# Fitting a nanobody to an acidic helical surface

The target was an XRE family transcriptional regulator from Enterobacterales, possibly a single domain of it: MLKSSEVKLAKIIADLAIFLEFTSEELLDPDAAVEAMEQVAAELQLLDDEERSNLANIFIDLSNEYEGDKSEYVRDLPESLGLI

The starting nanobody was: QVQLQESGGGLVMTGGSLRLSCAVSGRRRRGHGKAWFRQAPGKEREFVSGMISSQGETYSADSVKDRFTISRDKTKNTVYLQMNSLKPEDTAVYYCAAKKSYVFNEESFESKKKYWGQGTQVTVSS

Structure prediction before any mutation:
């Protein structure tokens, strides 16, 4: 499997997660946003240890493409999604 | 970042009641599941009661499950711990925690990574 496609899919996940986390509470119910991310995390628990480690490293690398709070949020995704 | 501020501690007689509050503020989603922990003098911090999902499911330690109830007020971004039938053994500093993980299960409250409040003292006298 090409590493390029995995990075692109991880980027999509990161961008959607940022939308769910950083969209104002007036526009997006915080409970709905967290519930959506809980579903993402649940699916990612189906990955094996090698797959989790690979994805975690991709998120860490991707975090450098963002600034400030968004970069910090993406860097924390491995832990918050249960990959590590 | 999320900020957690506990209040409502104090001195109470055995058999009495207290309600602890945890005001949640800070960045947008304000953390995920919320829980109460406590630490008695000379002991390790231990789990008391938690909300284990955004849907409001709760879990409490066996030692308190019939006496303590966790709840929340979504409009005030506040989590409560109602403590009834207090015993001297409940004397401790009580901490509010918000978990950093989206993983939904009771074990995630025992995860190492949480945001912590400063704590509020509860003292139960004979």
């Amino acid at each position: 499997m090409l590493k390029s496609s995995e990075v692109k899919l991880a980027k999509i996940i990161a961008d959607l997660a940022i939308f769910l986390e950083f969209t104002s509470e007036e526009l997006l119910d915080p409970d709905a946003a967290v519930e959506a991310m809980e579903q993402v995390a649940a699916e990612l628990q189906l990955l094996d240890d090698e797959e989790r480690s690979n994805l975690a490293n991709i998120f860490i690398d991707l975090s450098n493409e963002y600034e400030g709070d968004k970069s910090e949020y993406v860097r924390d995704l491995p832990e918050s999604l249960g990959l590590i | 970042q999320v900020q957690l501020q506990e209040s409502g501690g104090g001195l109470v007689m055995t058999g009495g009641s207290l309600r602890l509050s945890c005001a949640v503020s800070g960045r947008r989603r304000r953390g995920h599941g919320k829980a109460w922990f406590r630490q008695a003098p000379g002991k390790e911090r231990e789990f008391v009661s938690g909300m284990i999902s955004s849907q409001g499911e709760t879990y409490s330690a066996d030692s308190v499950k019939d006496r303590f109830t966790i709840s929340r007020d979504k409009t005030k971004n506040t989590v409560y711990l109602q403590m009834n039938s207090l015993k001297p053994e409940d004397t401790a500093v009580y901490y509010c925690a918000a978990k950093k993980s989206y993983v939904f299960n009771e074990e995630s409250f025992e995860s190492k990574k949480k945001y912590w409040g400063q704590g509020t003292q509860v003292t139960v006298s004979s």

The site was mostly helical and strongly acidic. Target residues Glu21, Asp31, Glu35, Glu38, Asp69, Glu72, Asp76 and Glu79 supplied the charge, alongside less polar surface at Val34, Met37, Tyr73 and Leu81.

All structures and binding effects here were predicted by computation, and none was measured. Numbering runs sequentially along each chain, without an antibody scheme. Swaps always refer to the nanobody, and each step was compared with the parent sequence, the best design up to that point.

## CDR1 and CDR2

We began with R28T+R29Y in CDR1. Arg28 had rested against the target's Glu21 and Phe22, while Arg29 only grazed Glu21 and Glu25. The pair was predicted to be harmless but no improvement, so the parent sequence stayed. Tyr29 lay against the target's Glu21, Tyr73 and Asp76 and hydrogen-bonded to Asp76, but Thr28 kept little contact and Ser101 lost its bond to the target's Ser80. Gains and losses may have cancelled.

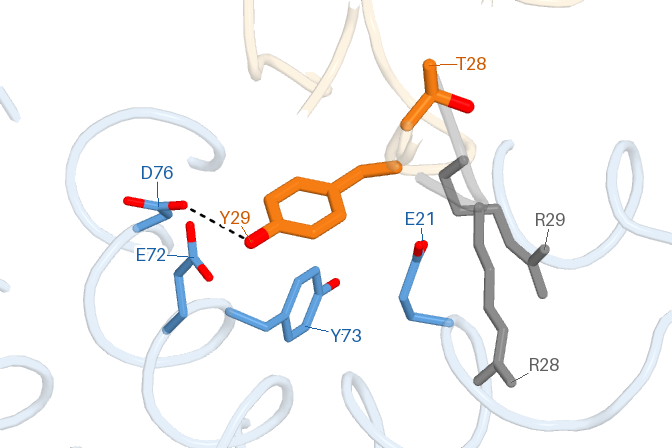
R28T+R29Y near target Glu21, Glu72, Tyr73 and Asp76, with the old binder overlaid on the new pose, old side chains gray, new ones orange and target residues blue. Each close-up shows one of several predicted models, with close polar atoms joined by dashes; the text follows the consensus of the predictions, so the two can differ.

R27N+S54Y replaced an arginine salt-bridged to the target's Asp69 and a CDR2 serine that touched Val34 and hydrogen-bonded to Glu38. The modelled interface deteriorated, and no reliable pose emerged. Losing a positive charge or crowding a small residue's place could each have contributed.

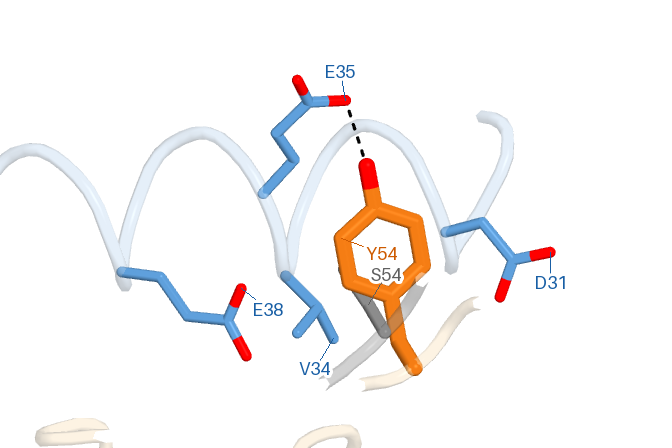
S54Y with target Asp31, Val34, Glu35 and Glu38.

## The middle of CDR3

Next came S101R+Y102N. Ser101 had bonded to the backbone of the target's Ser80. Tyr102 had nestled against the target's Met37, Glu38 and Ser80, hydrogen-bonding to Tyr73 and, backbone to backbone, to Ser80. The swaps were predicted to be very harmful. The binder could not be placed with confidence, perhaps because asparagine could not fill the ring's space.

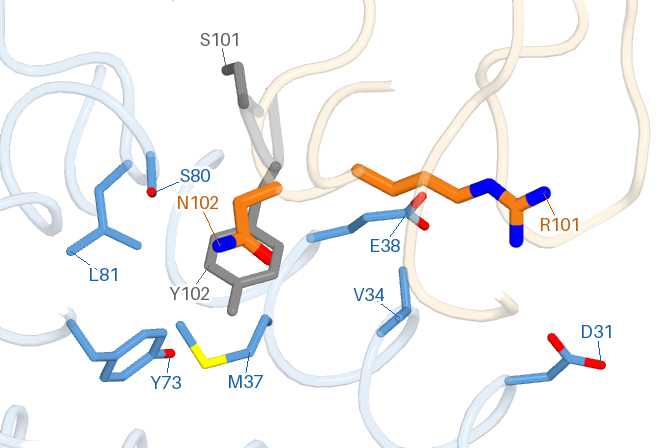
S101R+Y102N with target Val34, Met37, Glu38, Tyr73 and Ser80.

R27P+R28P+Y102K changed the same tyrosine, along with the arginines facing the target's Asp69, Glu21 and Phe22. This was predicted to be harmful, and the pose was again uncertain. Adjacent prolines restrict a backbone, so CDR1 may have shared the blame.

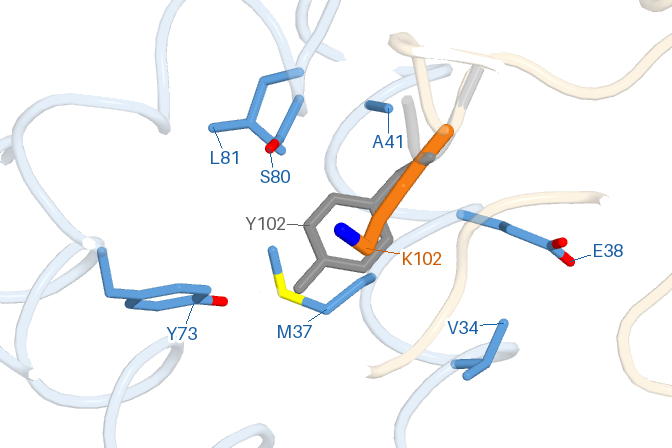
Y102K with target Met37, Glu38, Tyr73 and Leu81.

In S54D+Y102E+V103I, Ser54 and Tyr102 had both contacted the target's Glu38, while Val103 skimmed Ala41, Gln45 and Ser80 through Gly82. The modelled interface deteriorated sharply. There was no trustworthy pose, but new carboxylates near Glu38 would be expected to repel it.

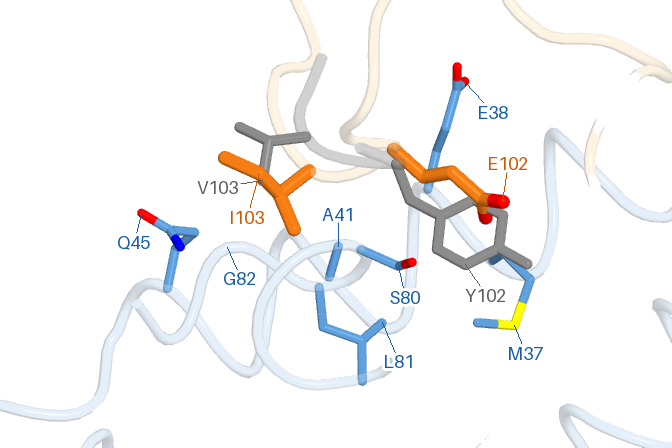
Y102E+V103I with target Met37, Glu38, Gln45 and Leu81.

## CDR1 and the neighbouring loops

H32Y changed a histidine that just brushed the target's Val34. The modelled interface improved, and this became the parent sequence. Tyr32 itself made no lasting target contact. Instead, Lys99 and Lys100 formed salt bridges to the target's Glu79 and Glu21, while Arg27 and Arg28 lost some packing and Arg72 lost its bridge to Asp31. The benefit was probably indirect, through the arrangement of the loops.

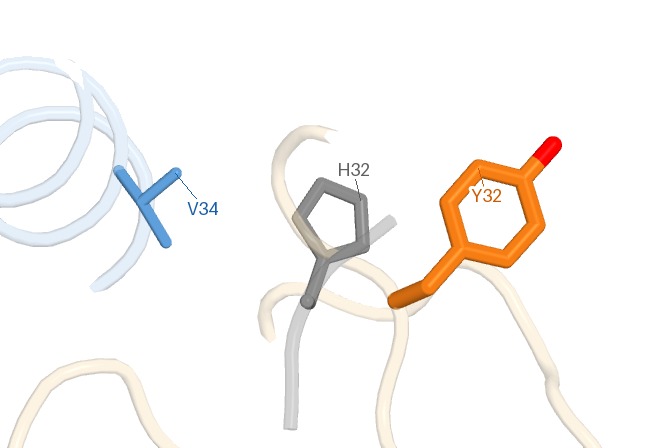
H32Y with target Val34.

Then came R30Y+Y102W+V103H. Arg30 now bonded to the target's backbone at Leu20 and Thr23 and lay against Glu21, Pro30 and Val34. Tyr102 had added Leu81 to its partners, and Val103 still made only light contact. The prediction was strongly harmful. The pose shifted, His103 met the target's Gln45, and Tyr30 hardly touched anything. Trp102 packed well but lacked the bond to Tyr73, suggesting that bulk could not replace the hydrogen bonds lost at positions 30 and 102.

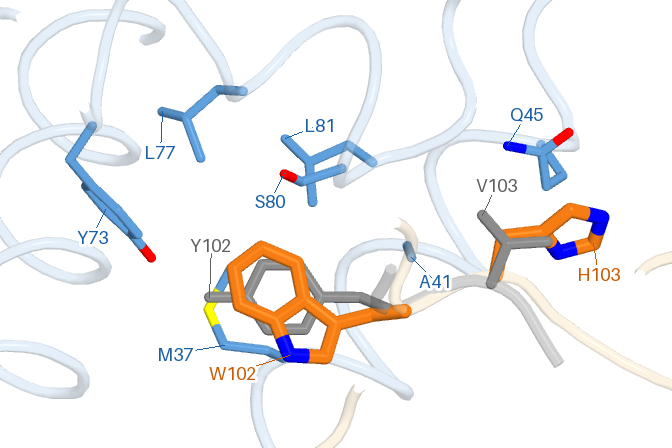
Y102W+V103H with target Met37, Gln45, Tyr73 and Leu81.

R27A+G31F+V103A altered the arginine bridging to the target's Asp69, a glycine grazing Val34, and the lightly engaged Val103. The modelled interface deteriorated. Ala27 and Phe31 found no stable partners, Ala103 remained marginal, and in a shifted pose Arg29 took over Arg30's contacts with the target's Leu20, Glu21 and Thr23. Replacing the flexible glycine may have distorted CDR1.

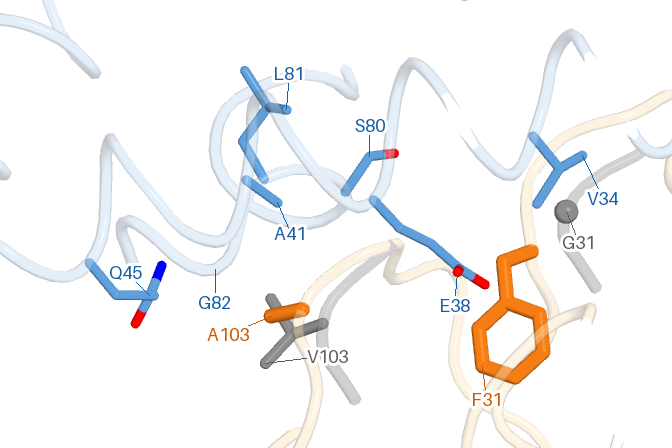
G31F+V103A with target Val34, Ala41, Gln45 and Leu81.

R29Y+G56D involved residues with no persistent target contact. Together they were predicted to be harmful. Neither replacement engaged the target, and although Arg72 regained the target's Asp31, Lys100 lost its bridge to Glu21. A more negative binder plausibly suited this acidic surface less well.

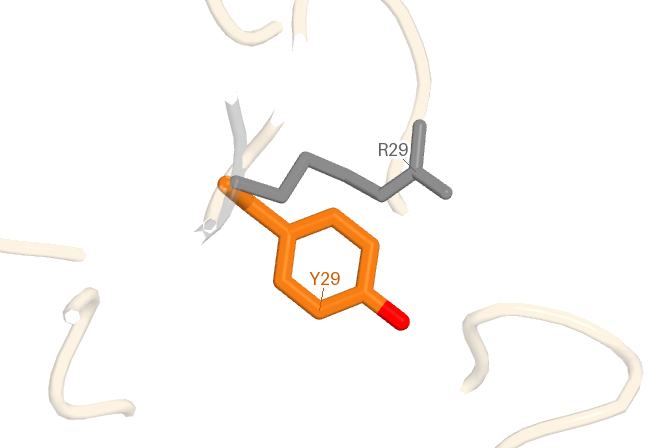
R29Y, with no target residue near enough to draw.

Y102K+S111Y exchanged the tyrosine lying against the target's Met37 and a serine hydrogen-bonded to Glu79. Here the modelled interface deteriorated severely. Lys102 kept the backbone bond to the target's Ser80 and contact with Met37 and Glu38, but lost Tyr73 and Leu81. Tyr111 held nothing, and the nearby salt bridges rearranged. Positive charge apparently could not make up for the lost ring and hydrogen bonds.

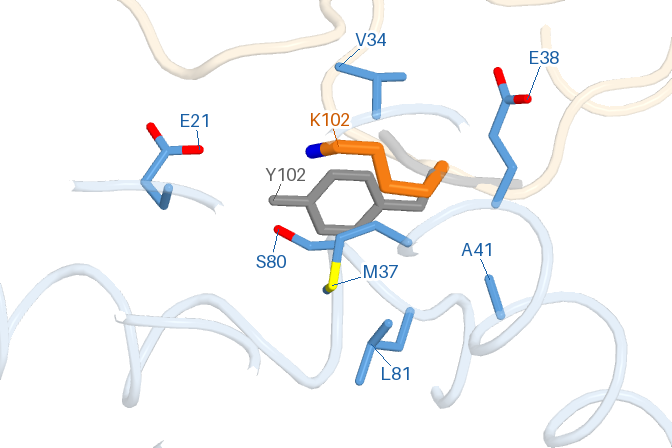
Y102K with target Met37, Glu38, Ser80 and Leu81.

The next step was R29Y alone, where arginine still had no regular partner. It was predicted to be harmful. The tyrosine only brushed the target's Glu25, so it may have surrendered a useful charge for little in return.

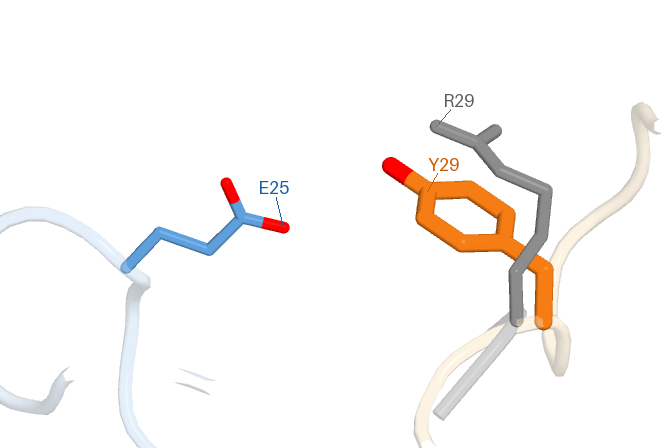
R29Y with target Glu25.

## The rim of the interface

Q55G+K100N+S101T replaced a glutamine bonded to the target's Glu35, the lysine bridging to Glu21, and a serine now barely reaching Ser80. The combination was predicted to be helpful and became the parent sequence. Gly55 and Asn100 made little or no contact, but Thr101 bonded to the target's Ser80 backbone. Arg29 settled against the target's Tyr73, Ile52 against Glu38, and Arg72 bridged to Asp31. The loops may have seated better, though no single swap could be credited.

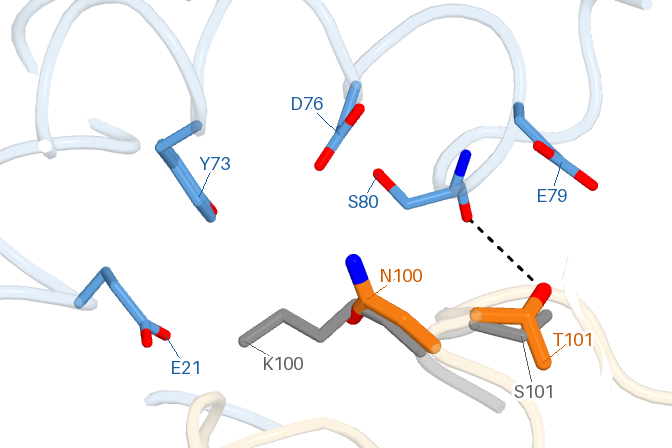
K100N+S101T with target Glu21, Asp76, Glu79 and Ser80.

G56D was then tried alone, at a glycine without a steady partner. The modelled interface deteriorated. Asp56 sat near the target's Glu35, making repulsion between like charges a likely cause.

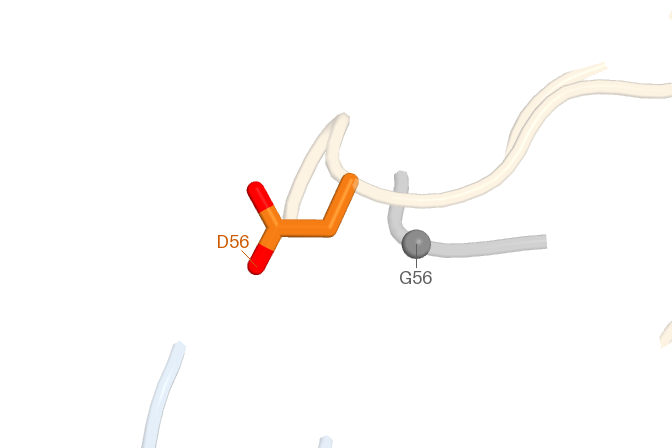
G56D, with no target residue near enough to draw.

In S53R+K99R+K113Y, Ser53 had bonded through its backbone to the target's Glu38, while both lysines had touched Glu79, Lys99 with a salt bridge. The set was predicted to be harmful. Arg53 only grazed the target's Asp31 and Val34, and Arg99 and Tyr113 were disengaged. Asn100 picked up Glu79, apparently without compensating. Even at equal charge, arginine did not reproduce lysine's contact in this design.

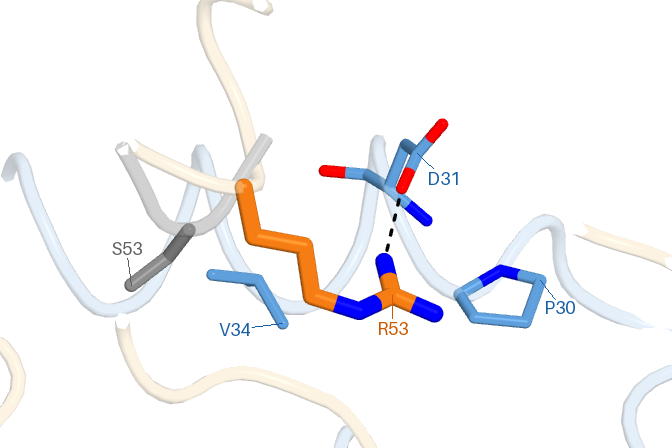
S53R with target Pro30, Asp31 and Val34, the old binder overlaid on the new pose.

R29K+K113Y changed Arg29, by now bridging to the target's Asp69 and resting on Tyr73, and the lysine against Glu79. The modelled interface deteriorated. Neither new residue held a contact, although Asn100 and Lys114 reached the target's Glu79. Lysine lacks arginine's flat guanidinium group, which may have suited Tyr73.

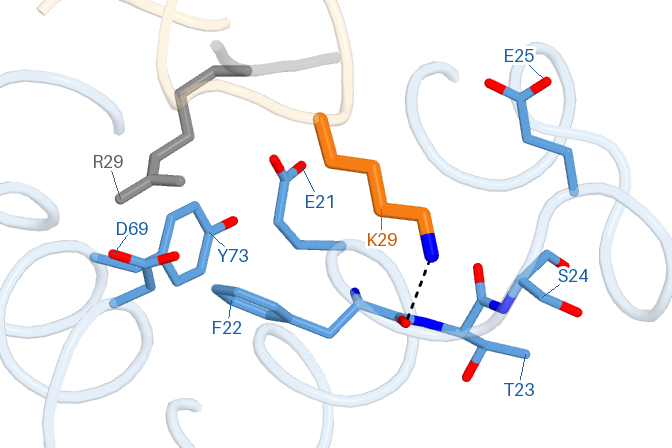
R29K with target Glu21, Asp69 and Tyr73.

R29Y+I52N took that same arginine from the target's Asp69 and Tyr73 and replaced the isoleucine against Glu38. The modelled interface improved, and both swaps were kept. Tyr29 lay against the target's Glu21, Tyr73 and Asp76, hydrogen-bonding to Asp76 and the Glu72 backbone. Asn52 kept the contact with Glu38 and added a hydrogen bond, as an amide beside a carboxylate can. Since R29Y alone had been predicted harmful in an earlier parent sequence, its value probably depended on its surroundings.

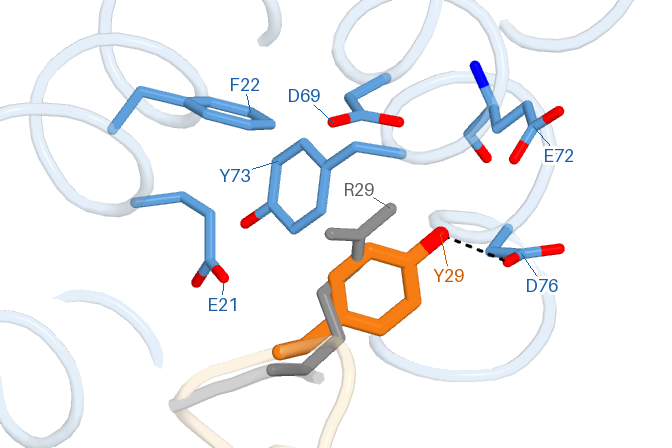
R29Y with target Glu21, Glu72, Tyr73 and Asp76.

## What this target wants

The best design carried R29Y+H32Y+I52N+Q55G+K100N+S101T and was predicted to be far better than the start, with a confidently modelled interface: QVQLQESGGGLVMTGGSLRLSCAVSGRRYRGYGKAWFRQAPGKEREFVSGMNSSGGETYSADSVKDRFTISRDKTKNTVYLQMNSLKPEDTAVYYCAAKNTYVFNEESFESKKKYWGQGTQVTVSS

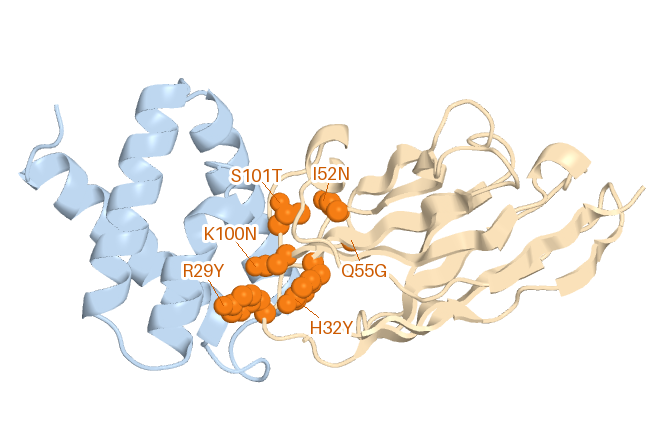
The final complex, with the target pale blue, the binder pale orange and changed side chains as orange spheres.

The predictions favored tyrosine at binder position 102, packed among the target's Val34, Met37, Glu38 and Leu81 and bonded to Tyr73 and Ser80. Every design that replaced it fared worse, although each carried other swaps too. Beside it, Thr101 bonded to the target's Ser80 backbone and Val103 covered Gln45 and Leu81.

In CDR1, they favored Arg30 against the target's backbone at Leu20, Glu21 and Thr23, Tyr32 as indirect support, and Tyr29 where it could reach Tyr73 and Asp76. In CDR2, small polar residues at 52 to 54 suited the target's Glu38. Around the rim, binder Arg28 met Glu72, framework Arg72 and Lys76 met Asp31, and Lys113 met Glu79.

The predictions argued against acidic residues facing the target's Glu35 and Glu38, and against bulky replacements that sacrificed hydrogen bonds. Positive charge alone was not enough: the favored designs placed a fitting side chain within reach of a specific partner.